A protein surface that mixes nonpolar side chains with exposed backbone poses a double problem: a partner must fit closely enough to displace water, yet compensate any polar group it buries. The site considered here, on the bacterial 3-hydroxyacyl-[acyl-carrier-protein] dehydratase FabZ, spreads that problem across helices, strands and loops. The binder is a 64-residue miniprotein that meets it mainly with two helices.

Target sequence: MTQTLEAIDFAAIQRMLPHRYPFLLIDRVLSCEPGECVTALKNVTANEEFFQGHFPGNPVMPGVLMLEALAQTCGVLASKTANTGAEDGVILLFAGIDKARFKRQVIPGDQLILSGQLTKRKRDIWCFSAEARVDEQLACRADLLCAIHTPA

Starting binder: DLGVENARLAIAFVEHGSPKYVKGFSGAFIALVKALLREGDPEVRRLAREFKEKLEKKLSEANQ

The two are predicted to dock like this:
Amino acid sequence: MTQTLEAIDFAAIQRMLPHRYPFLLIDRVLSCEPGECVTALKNVTANEEFFQGHFPGNPVMPGVLMLEALAQTCGVLASKTANTGAEDGVILLFAGIDKARFKRQVIPGDQLILSGQLTKRKRDIWCFSAEARVDEQLACRADLLCAIHTPA
Amino acid sequence: DLGVENARLAIAFVEHGSPKYVKGFSGAFIALVKALLREGDPEVRRLAREFKEKLEKKLSEANQ
């Protein structure tokens, strides 16, 4: 198995994505091939804010946050592909979801491996096929629609 | 594919999450509501309408 490796440190993520604490969900980008694919990770810890009330004594990561983490991962791919990002005033909008499936719960101690592939690009609209895995088991997959927009 | 369980988990998160935290992910919530409203299973669509109502209420609280 061959991966395209391009390590992107946290400072680089912050230049590409506008998300900040506590909304920035990806911890590290493991590889990114502009125009094609990206792999990132999120460590799901006991200290995640989204476990407050979800649920007492039974922490489970909400599926919508898995989708958000996938969208942020695809945002990195979009930024590297377009060679522009949040530092240039680019706005990344989560525009749609299709074919979403959730296959297992994600709990403290899991490491989400987040992957995205660019499948279509038309003007401001970018489509991705995205997957989140824990220990190589599928946790979530979806087709994502993101709008990439540079403010006037 | 999104299923009843996913809709119920989303509702629980909106109910228990702080208004600012829920607002911070509003794009993902809105996209999920739209996807769930298009599901063929009537129970999923019913939960999607409940989810939409709770999300709108929580977002209104976030703006106060």
């Amino acid at each position: 198995m061959t991966q395209t490796l391009e390590a992107i440190d946290f400072a680089a993520i912050q230049r590409m994505l506008p998300h900040r604490y506590p909304f920035l969900l990806i911890d590290r980008v493991l590889s990114c091939e502009p125009g094609e694919c990206v792999t990132a990770l999120k460590n799901v810890t006991a200290n995640e804010e989204f476990f407050q009330g979800h649920f007492p004594g039974n922490p489970v990561m909400p599926g919508v946050l898995m989708l958000e983490a996938l969208a942020q991962t695809c945002g990195v791919l979009a930024s590297k592909t377009a060679n522009t990002g949040a530092e240039d005033g680019v706005i990344l909008l989560f525009a749609g979801i299709d074919k979403a499936r959730f296959k297992r719960q994600v709990i403290p101690g899991d490491q989400l491996i987040l992957s995205g592939q660019l499948t279509k690009r038309k003007r401001d609209i970018w489509c991705f096929s995205a997957e989140a895995r824990v220990d190589e088991q599928l946790a979530c997959r979806a087709d994502l629609l993101c709008a990439i927009h540079t403010p006037a | 594919d999104l299923g009843v369980e996913n809709a119920r988990l989303a509702i629980a998160f909106v109910e228990h999450g702080s208004p600012k935290y829920v607002k911070g992910f509003s794009g993902a919530f809105i996209a999920l509501v739209k996807a769930l409203l298009r599901e063929g299973d009537p129970e999923v669509r019913r939960l999607a309408r409940e989810f939409k109502e709770k999300l709108e209420k929580k977002l209104s609280e976030a703006n106060q």

All structures and binding effects described here are computed, not measured. Each variant is compared with the baseline, the best design up to that point.

The first variant has lysine in place of His16, a residue of the binder's first helix that lies against target Gly53 and hydrogen-bonds to its backbone. Computed binding is essentially unchanged, and the histidine stays. Lysine keeps the contact without the hydrogen bond, which suggests that this bond contributes little.

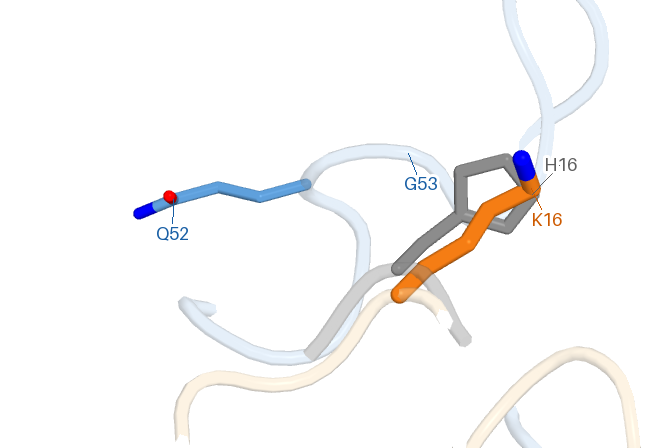
Lysine (orange) in place of His16 (gray), with target Gln52 and Gly53 in blue. Throughout, dashed lines are the polar contacts of just the one model drawn; the text follows the consensus of the predictions, so the two can differ.

One turn earlier, threonine in place of Ala12 enlarges a side chain that rests on target Phe55. Predicted affinity stays about level, so alanine is retained. Threonine touches the same ring, and its extra atoms appear to find nothing useful to do.

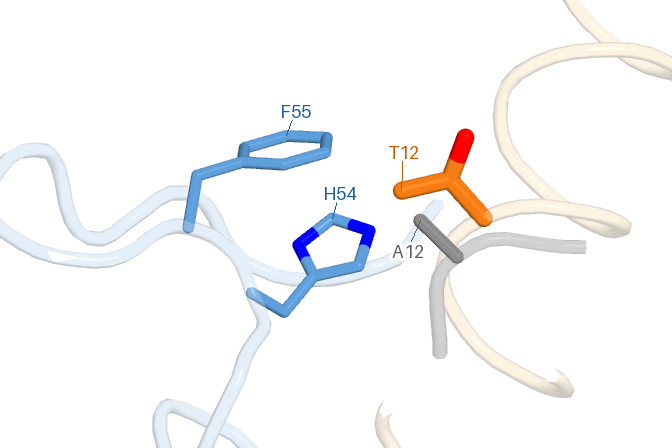
Threonine in place of Ala12, beside target His54 and Phe55.

Near the start of that helix, isoleucine in place of Asn6 removes an amide that contacts target Phe102. The edit is predicted to impair binding severely and is dropped. No reliable bound structure emerges, so the cause is uncertain; either the branched shape or the loss of polarity could be responsible.

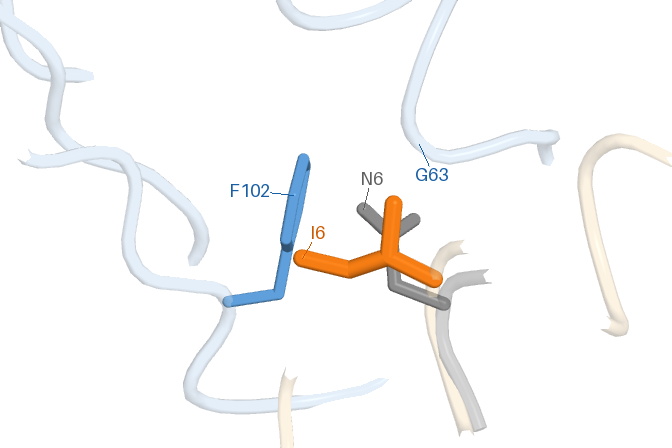
Isoleucine in place of Asn6, laid onto the earlier design's pose near target Gly63 and Phe102.

Leucine in place of Asn6 offers target Phe102 a hydrocarbon closer in shape to asparagine. Computed binding goes down sharply, and asparagine stays. This variant cannot be placed with confidence either, but the two results together suggest that the position needs its polar amide, despite the aromatic neighbor.

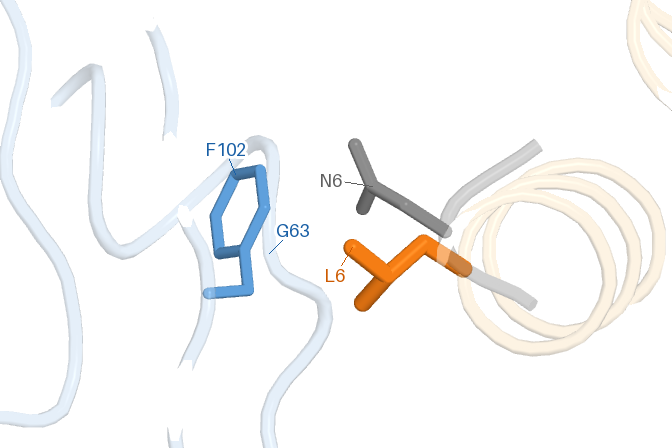
Leucine in place of Asn6, with target Gly63 and Phe102.

On the binder's second helix, tryptophan in place of Ala31 puts a double ring where a methyl group meets target Phe94 and Ile97. Predicted affinity decreases, and the edit is set aside. The bound arrangement is uncertain, though a plausible reading is that the helix lies too close to the target strand to admit an indole.

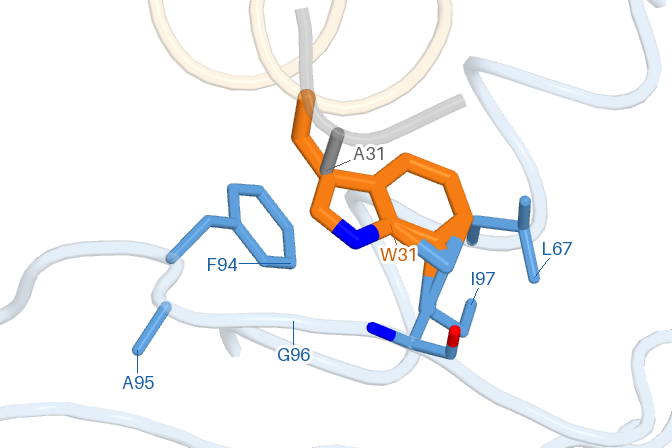
Tryptophan in place of Ala31, with target Leu67 and the stretch from Phe94 to Ile97.

Aspartate in place of Phe29 exchanges the binder ring that covers target Val64 for a short carboxylate. This is predicted to diminish binding greatly, leaving the baseline as it is. There is no trustworthy pose to inspect, but stripping water from a charge to set it against valine is likely to be costly.

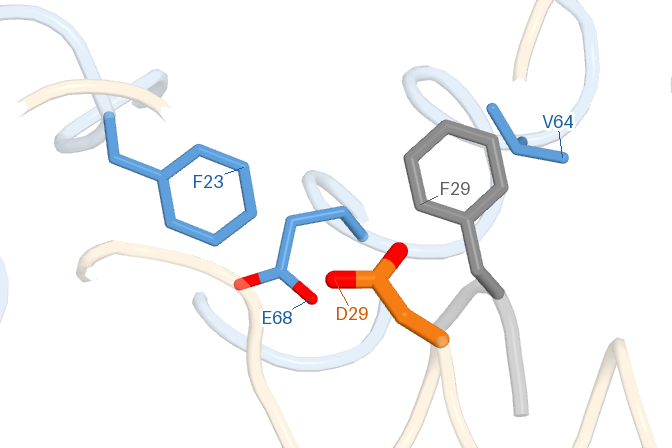
Aspartate in place of Phe29, near target Phe23, Val64 and Glu68.

In the loop between the two binder helices, histidine in place of Gly17 adds a side chain at a position with no consistent target contact. Computed binding goes up markedly, and this variant becomes the baseline. His17 lies against target Phe50 and Gly53 and hydrogen-bonds to the backbone of both. Elsewhere, binder Tyr21 gains a hydrogen bond to the target Phe50 backbone and binder Arg38 forms a salt bridge with target Asp98, while binder Phe13 loses touch with target Phe50 and Val64. Imidazole probably suits this spot because it offers both a flat face for packing and nitrogens for exposed peptide groups.

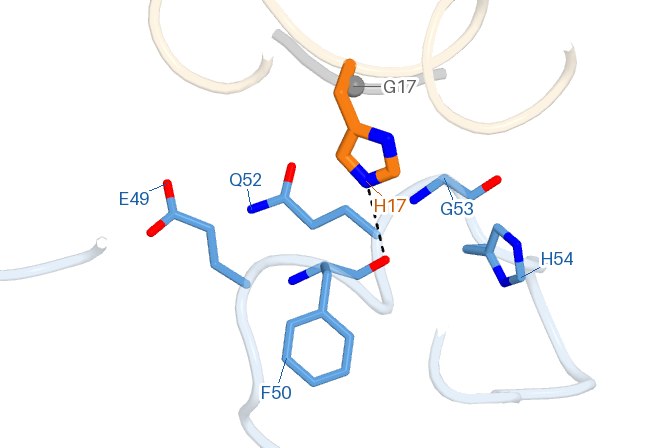
Histidine in place of Gly17, with target Glu49, Phe50, Gln52, Gly53 and His54.

Threonine in place of Ala31 alters a residue that now touches target Phe94, Gly96 and Ile97. Predicted affinity decreases steeply, and alanine is kept. Threonine preserves those contacts and even adds a hydrogen bond to the Phe94 backbone, so the contacts alone do not explain the loss. Crowding would fit both this result and that for tryptophan, and threonine is also less suited to a helix.

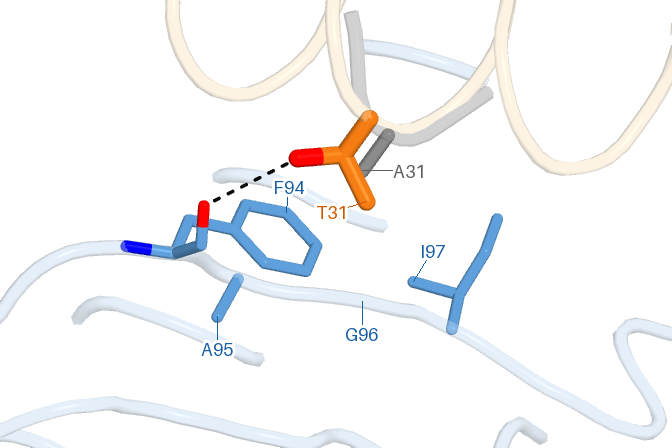
Threonine in place of Ala31, against target Phe94, Ala95, Gly96 and Ile97.

Leucine in place of Phe29 sets a smaller, aliphatic group where the ring meets target Val64. The edit is predicted to improve binding and joins His17 in the baseline. Leu29 holds the Val64 contact and binder Phe13 regains its own, although His17 gives up its hydrogen bond to target Gly53. Taken with the aspartate result, this suggests that the position needs a nonpolar group, and that a smaller one lets its neighbors settle better.

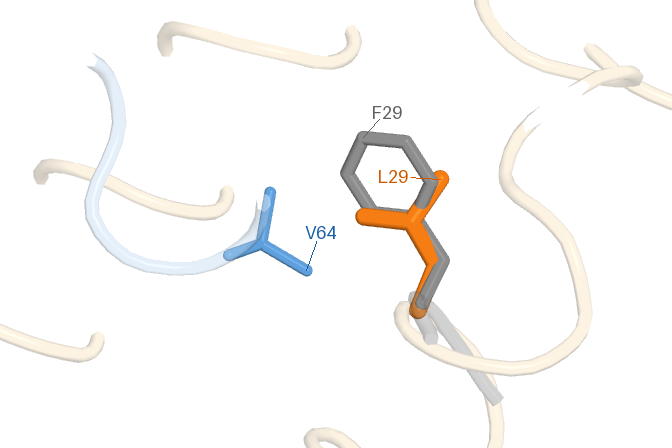
Leucine in place of Phe29, next to target Val64.

Near the binder's amino terminus, lysine in place of Leu2 brings a charge to a residue that contacts target Ala100 and Phe102. Computed binding goes down, so leucine remains. Lysine touches target Phe102 and Lys103 but leaves Ala100. Poorer nonpolar coverage and the nearness of two positive charges may both contribute.

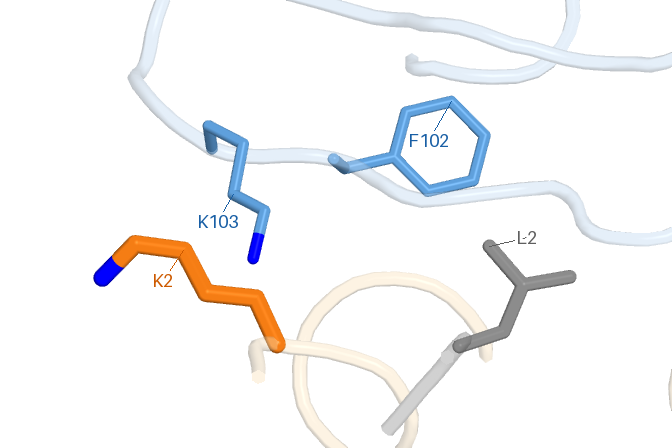
Lysine in place of Leu2 near target Phe102 and Lys103, with the old binder laid onto the new pose.

Glutamine in place of Tyr21 replaces a second-helix residue that spans target Pro22, Phe23, Glu49 and Phe50 and hydrogen-bonds to the Phe50 backbone. A large decrease in predicted affinity follows, and tyrosine is retained. Glutamine bonds to the backbone of target Glu49 but reproduces none of the packing. A hydrogen bond apparently cannot stand in for a broad ring laid against proline and phenylalanines.

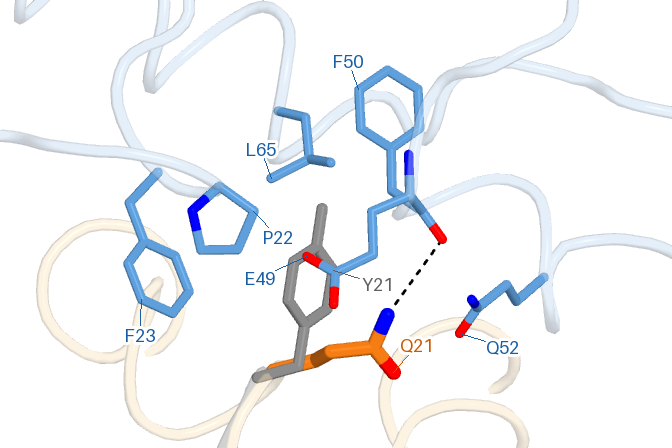
Glutamine in place of Tyr21, among target residues including Pro22, Phe23, Glu49 and Phe50.

Farther along that helix, glutamate in place of Leu32 changes another side chain resting on target Val64. It is predicted to impair binding heavily and is not adopted. Glutamate only grazes target Val64, Leu67, Ile97 and Phe102. These nonpolar neighbors probably offer a carboxylate nothing in return for the water it sheds.

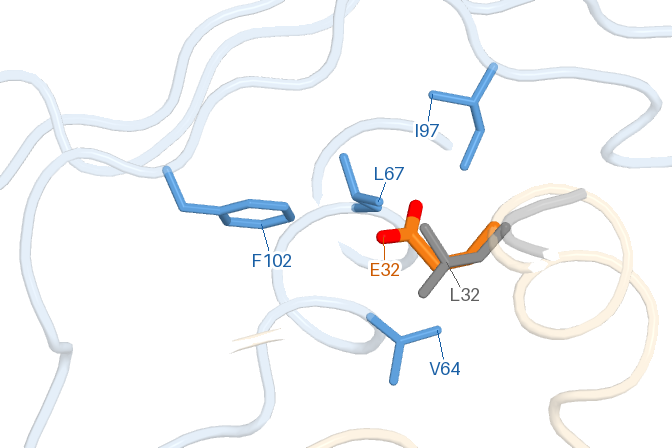
Glutamate in place of Leu32, with target Val64, Leu67, Ile97 and Phe102.

Back on the first helix, aspartate in place of Phe13 removes a ring seated among target His54, Pro62, Val64 and Leu65. Computed binding goes far down, and the baseline stands. Aspartate hydrogen-bonds to His54 and still touches Pro62, but no longer reaches Val64 or Leu65. Binder Tyr21 and Ala35 also lose contact with target Phe23 and Ile97, respectively, hinting that the ring helps seat the wider interface.

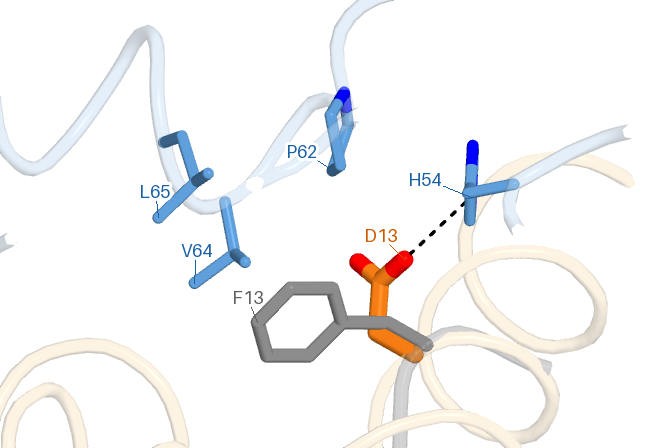
Aspartate in place of Phe13, with target His54, Pro62, Val64 and Leu65.

Valine in place of Leu2 shortens the hydrocarbon that bridges target Ala100 and Phe102. Predicted affinity decreases, and the edit is discarded. Valine reaches only Phe102, and binder His16 loses its hydrogen bond to target Gly53. Nonpolar character alone seems insufficient here; length or shape probably matters too.

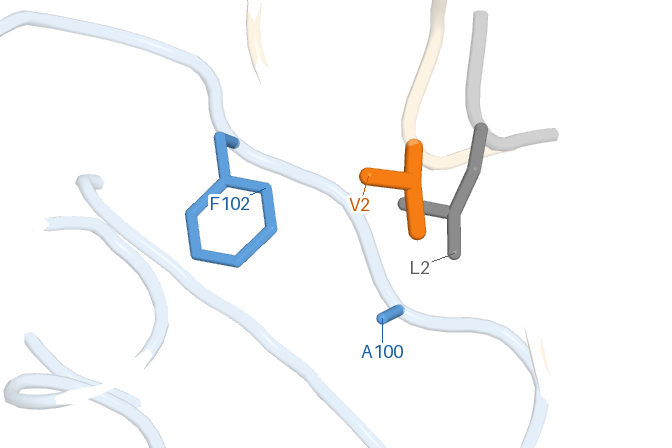
Valine in place of Leu2, beside target Ala100 and Phe102.

Arginine in place of Ala31 puts a long, flexible cation where the methyl group faces target Phe94, Gly96 and Ile97. The change is predicted to diminish binding strongly, so alanine stays. Arginine lies along target Phe94 through Ile97 and hydrogen-bonds to the backbone of Phe94 and Ala95. As with threonine, the added contacts do not account for the outcome. Since aromatic, polar and charged replacements all fare worse, size is the likeliest common cause.

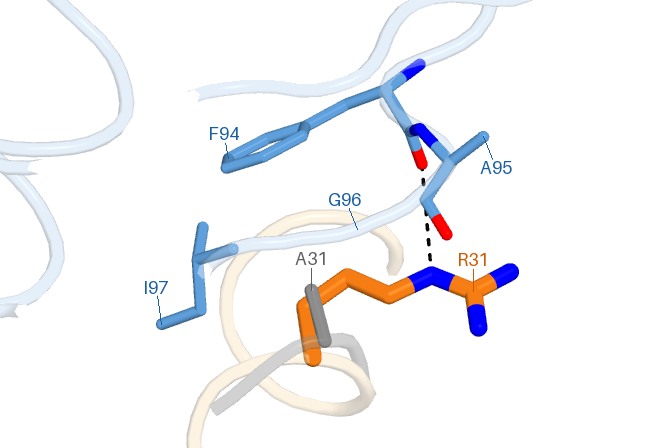
Arginine in place of Ala31, along target Phe94, Ala95, Gly96 and Ile97.

Tyrosine in place of Phe13 adds a hydroxyl to the ring that contacts target His54, Pro62, Val64 and Leu65. Computed binding goes down by a wide margin, and phenylalanine is kept. Tyrosine loses His54 while holding the other contacts. So modest a change hardly explains the effect, which may instead reflect the cost of burying a hydroxyl without a partner.

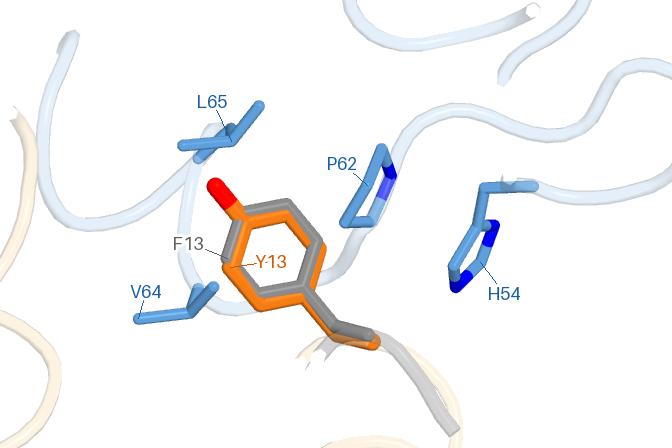
Tyrosine in place of Phe13, among target His54, Pro62, Val64 and Leu65.

Phenylalanine in place of Leu2 presents an aromatic ring where leucine touches target Ala100 and Phe102. This variant is predicted to impair binding and is passed over. The ring lies on target Arg101 and Phe102. Like lysine and valine, it misses Ala100, which suggests that covering this small nonpolar patch is worthwhile.

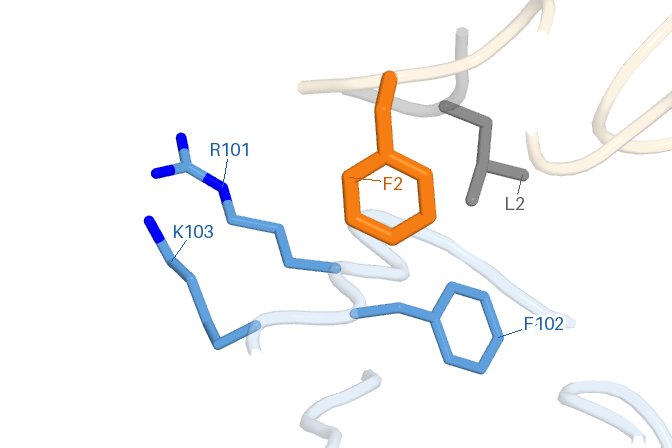
Phenylalanine in place of Leu2 near target Arg101, Phe102 and Lys103, with the old binder laid onto the new pose.

At the start of the first helix, methionine in place of Gly3 supplies a side chain where glycine makes no lasting contact with the target. Predicted affinity increases, and the edit enters the baseline. Met3 covers target Ala100, Arg101 and Phe102. Binder Leu2 shifts from Ala100 toward target Lys103 and Arg104, and its backbone now hydrogen-bonds to that of Phe102. This broader hold on the target loop, perhaps helped by a steadier helix, seems to outweigh the loss of binder Phe13's contact with target Val64 and of the bond from binder His16 to target Gly53.

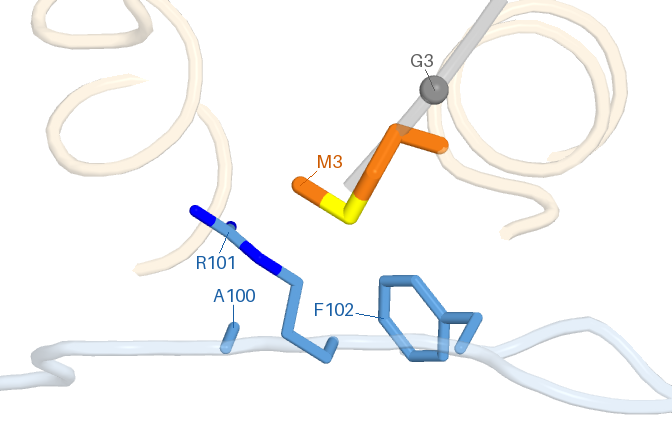
Methionine in place of Gly3 near target Ala100, Arg101 and Phe102, with the old binder laid onto the new pose.

The best design of the series thus has methionine in place of Gly3, histidine in place of Gly17 and leucine in place of Phe29. Its interface is modelled with confidence, and it is predicted to bind far better than the starting binder.

Final binder: DLMVENARLAIAFVEHHSPKYVKGFSGALIALVKALLREGDPEVRRLAREFKEKLEKKLSEANQ

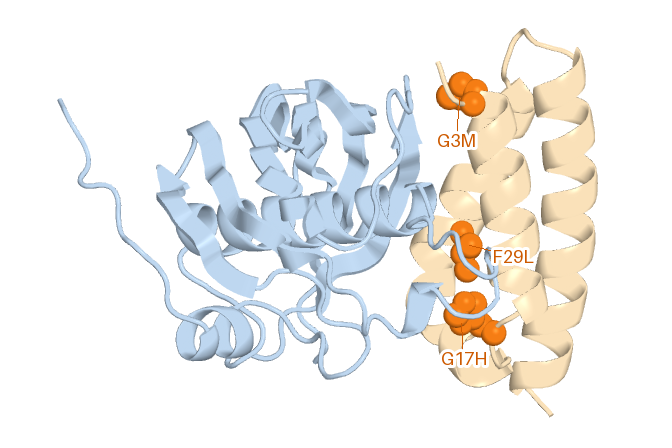
The whole final complex, with the target pale blue, the binder pale orange and the side chains of Met3, His17 and Leu29 as orange spheres.

The predictions favor a closely fitted nonpolar center. Binder Phe13 supplies a plain phenyl ring against target Pro62 and Leu65, while binder Leu29 and Leu32 cover target Val64. Binder Tyr21 spreads a ring over target Pro22, Phe23, Glu49 and Phe50, and binder Ala31 stays small against the target strand from Phe94 to Ile97. Binder Phe25 also lies in this center, though no variant tests it.

Around the center, they favor polar groups that can reach target backbone: in the final model, binder Asn6 bonds to target Gly63, and binder His17 rests on target Phe50 while bonding to the Gln52 backbone and to His54. Leucine at binder position 2 and methionine at position 3 suit the target loop that begins at Ala100, whereas positions 12 and 16 tolerate the edits tried. The things to avoid in the binder are a carboxylate at 13, 29 or 32, a hydroxyl on the ring at 13, loss of the ring at 21, a hydrocarbon at 6, and anything larger than alanine at 31. An extra hydrogen bond is predicted to be a poor trade for fit at the center of this site.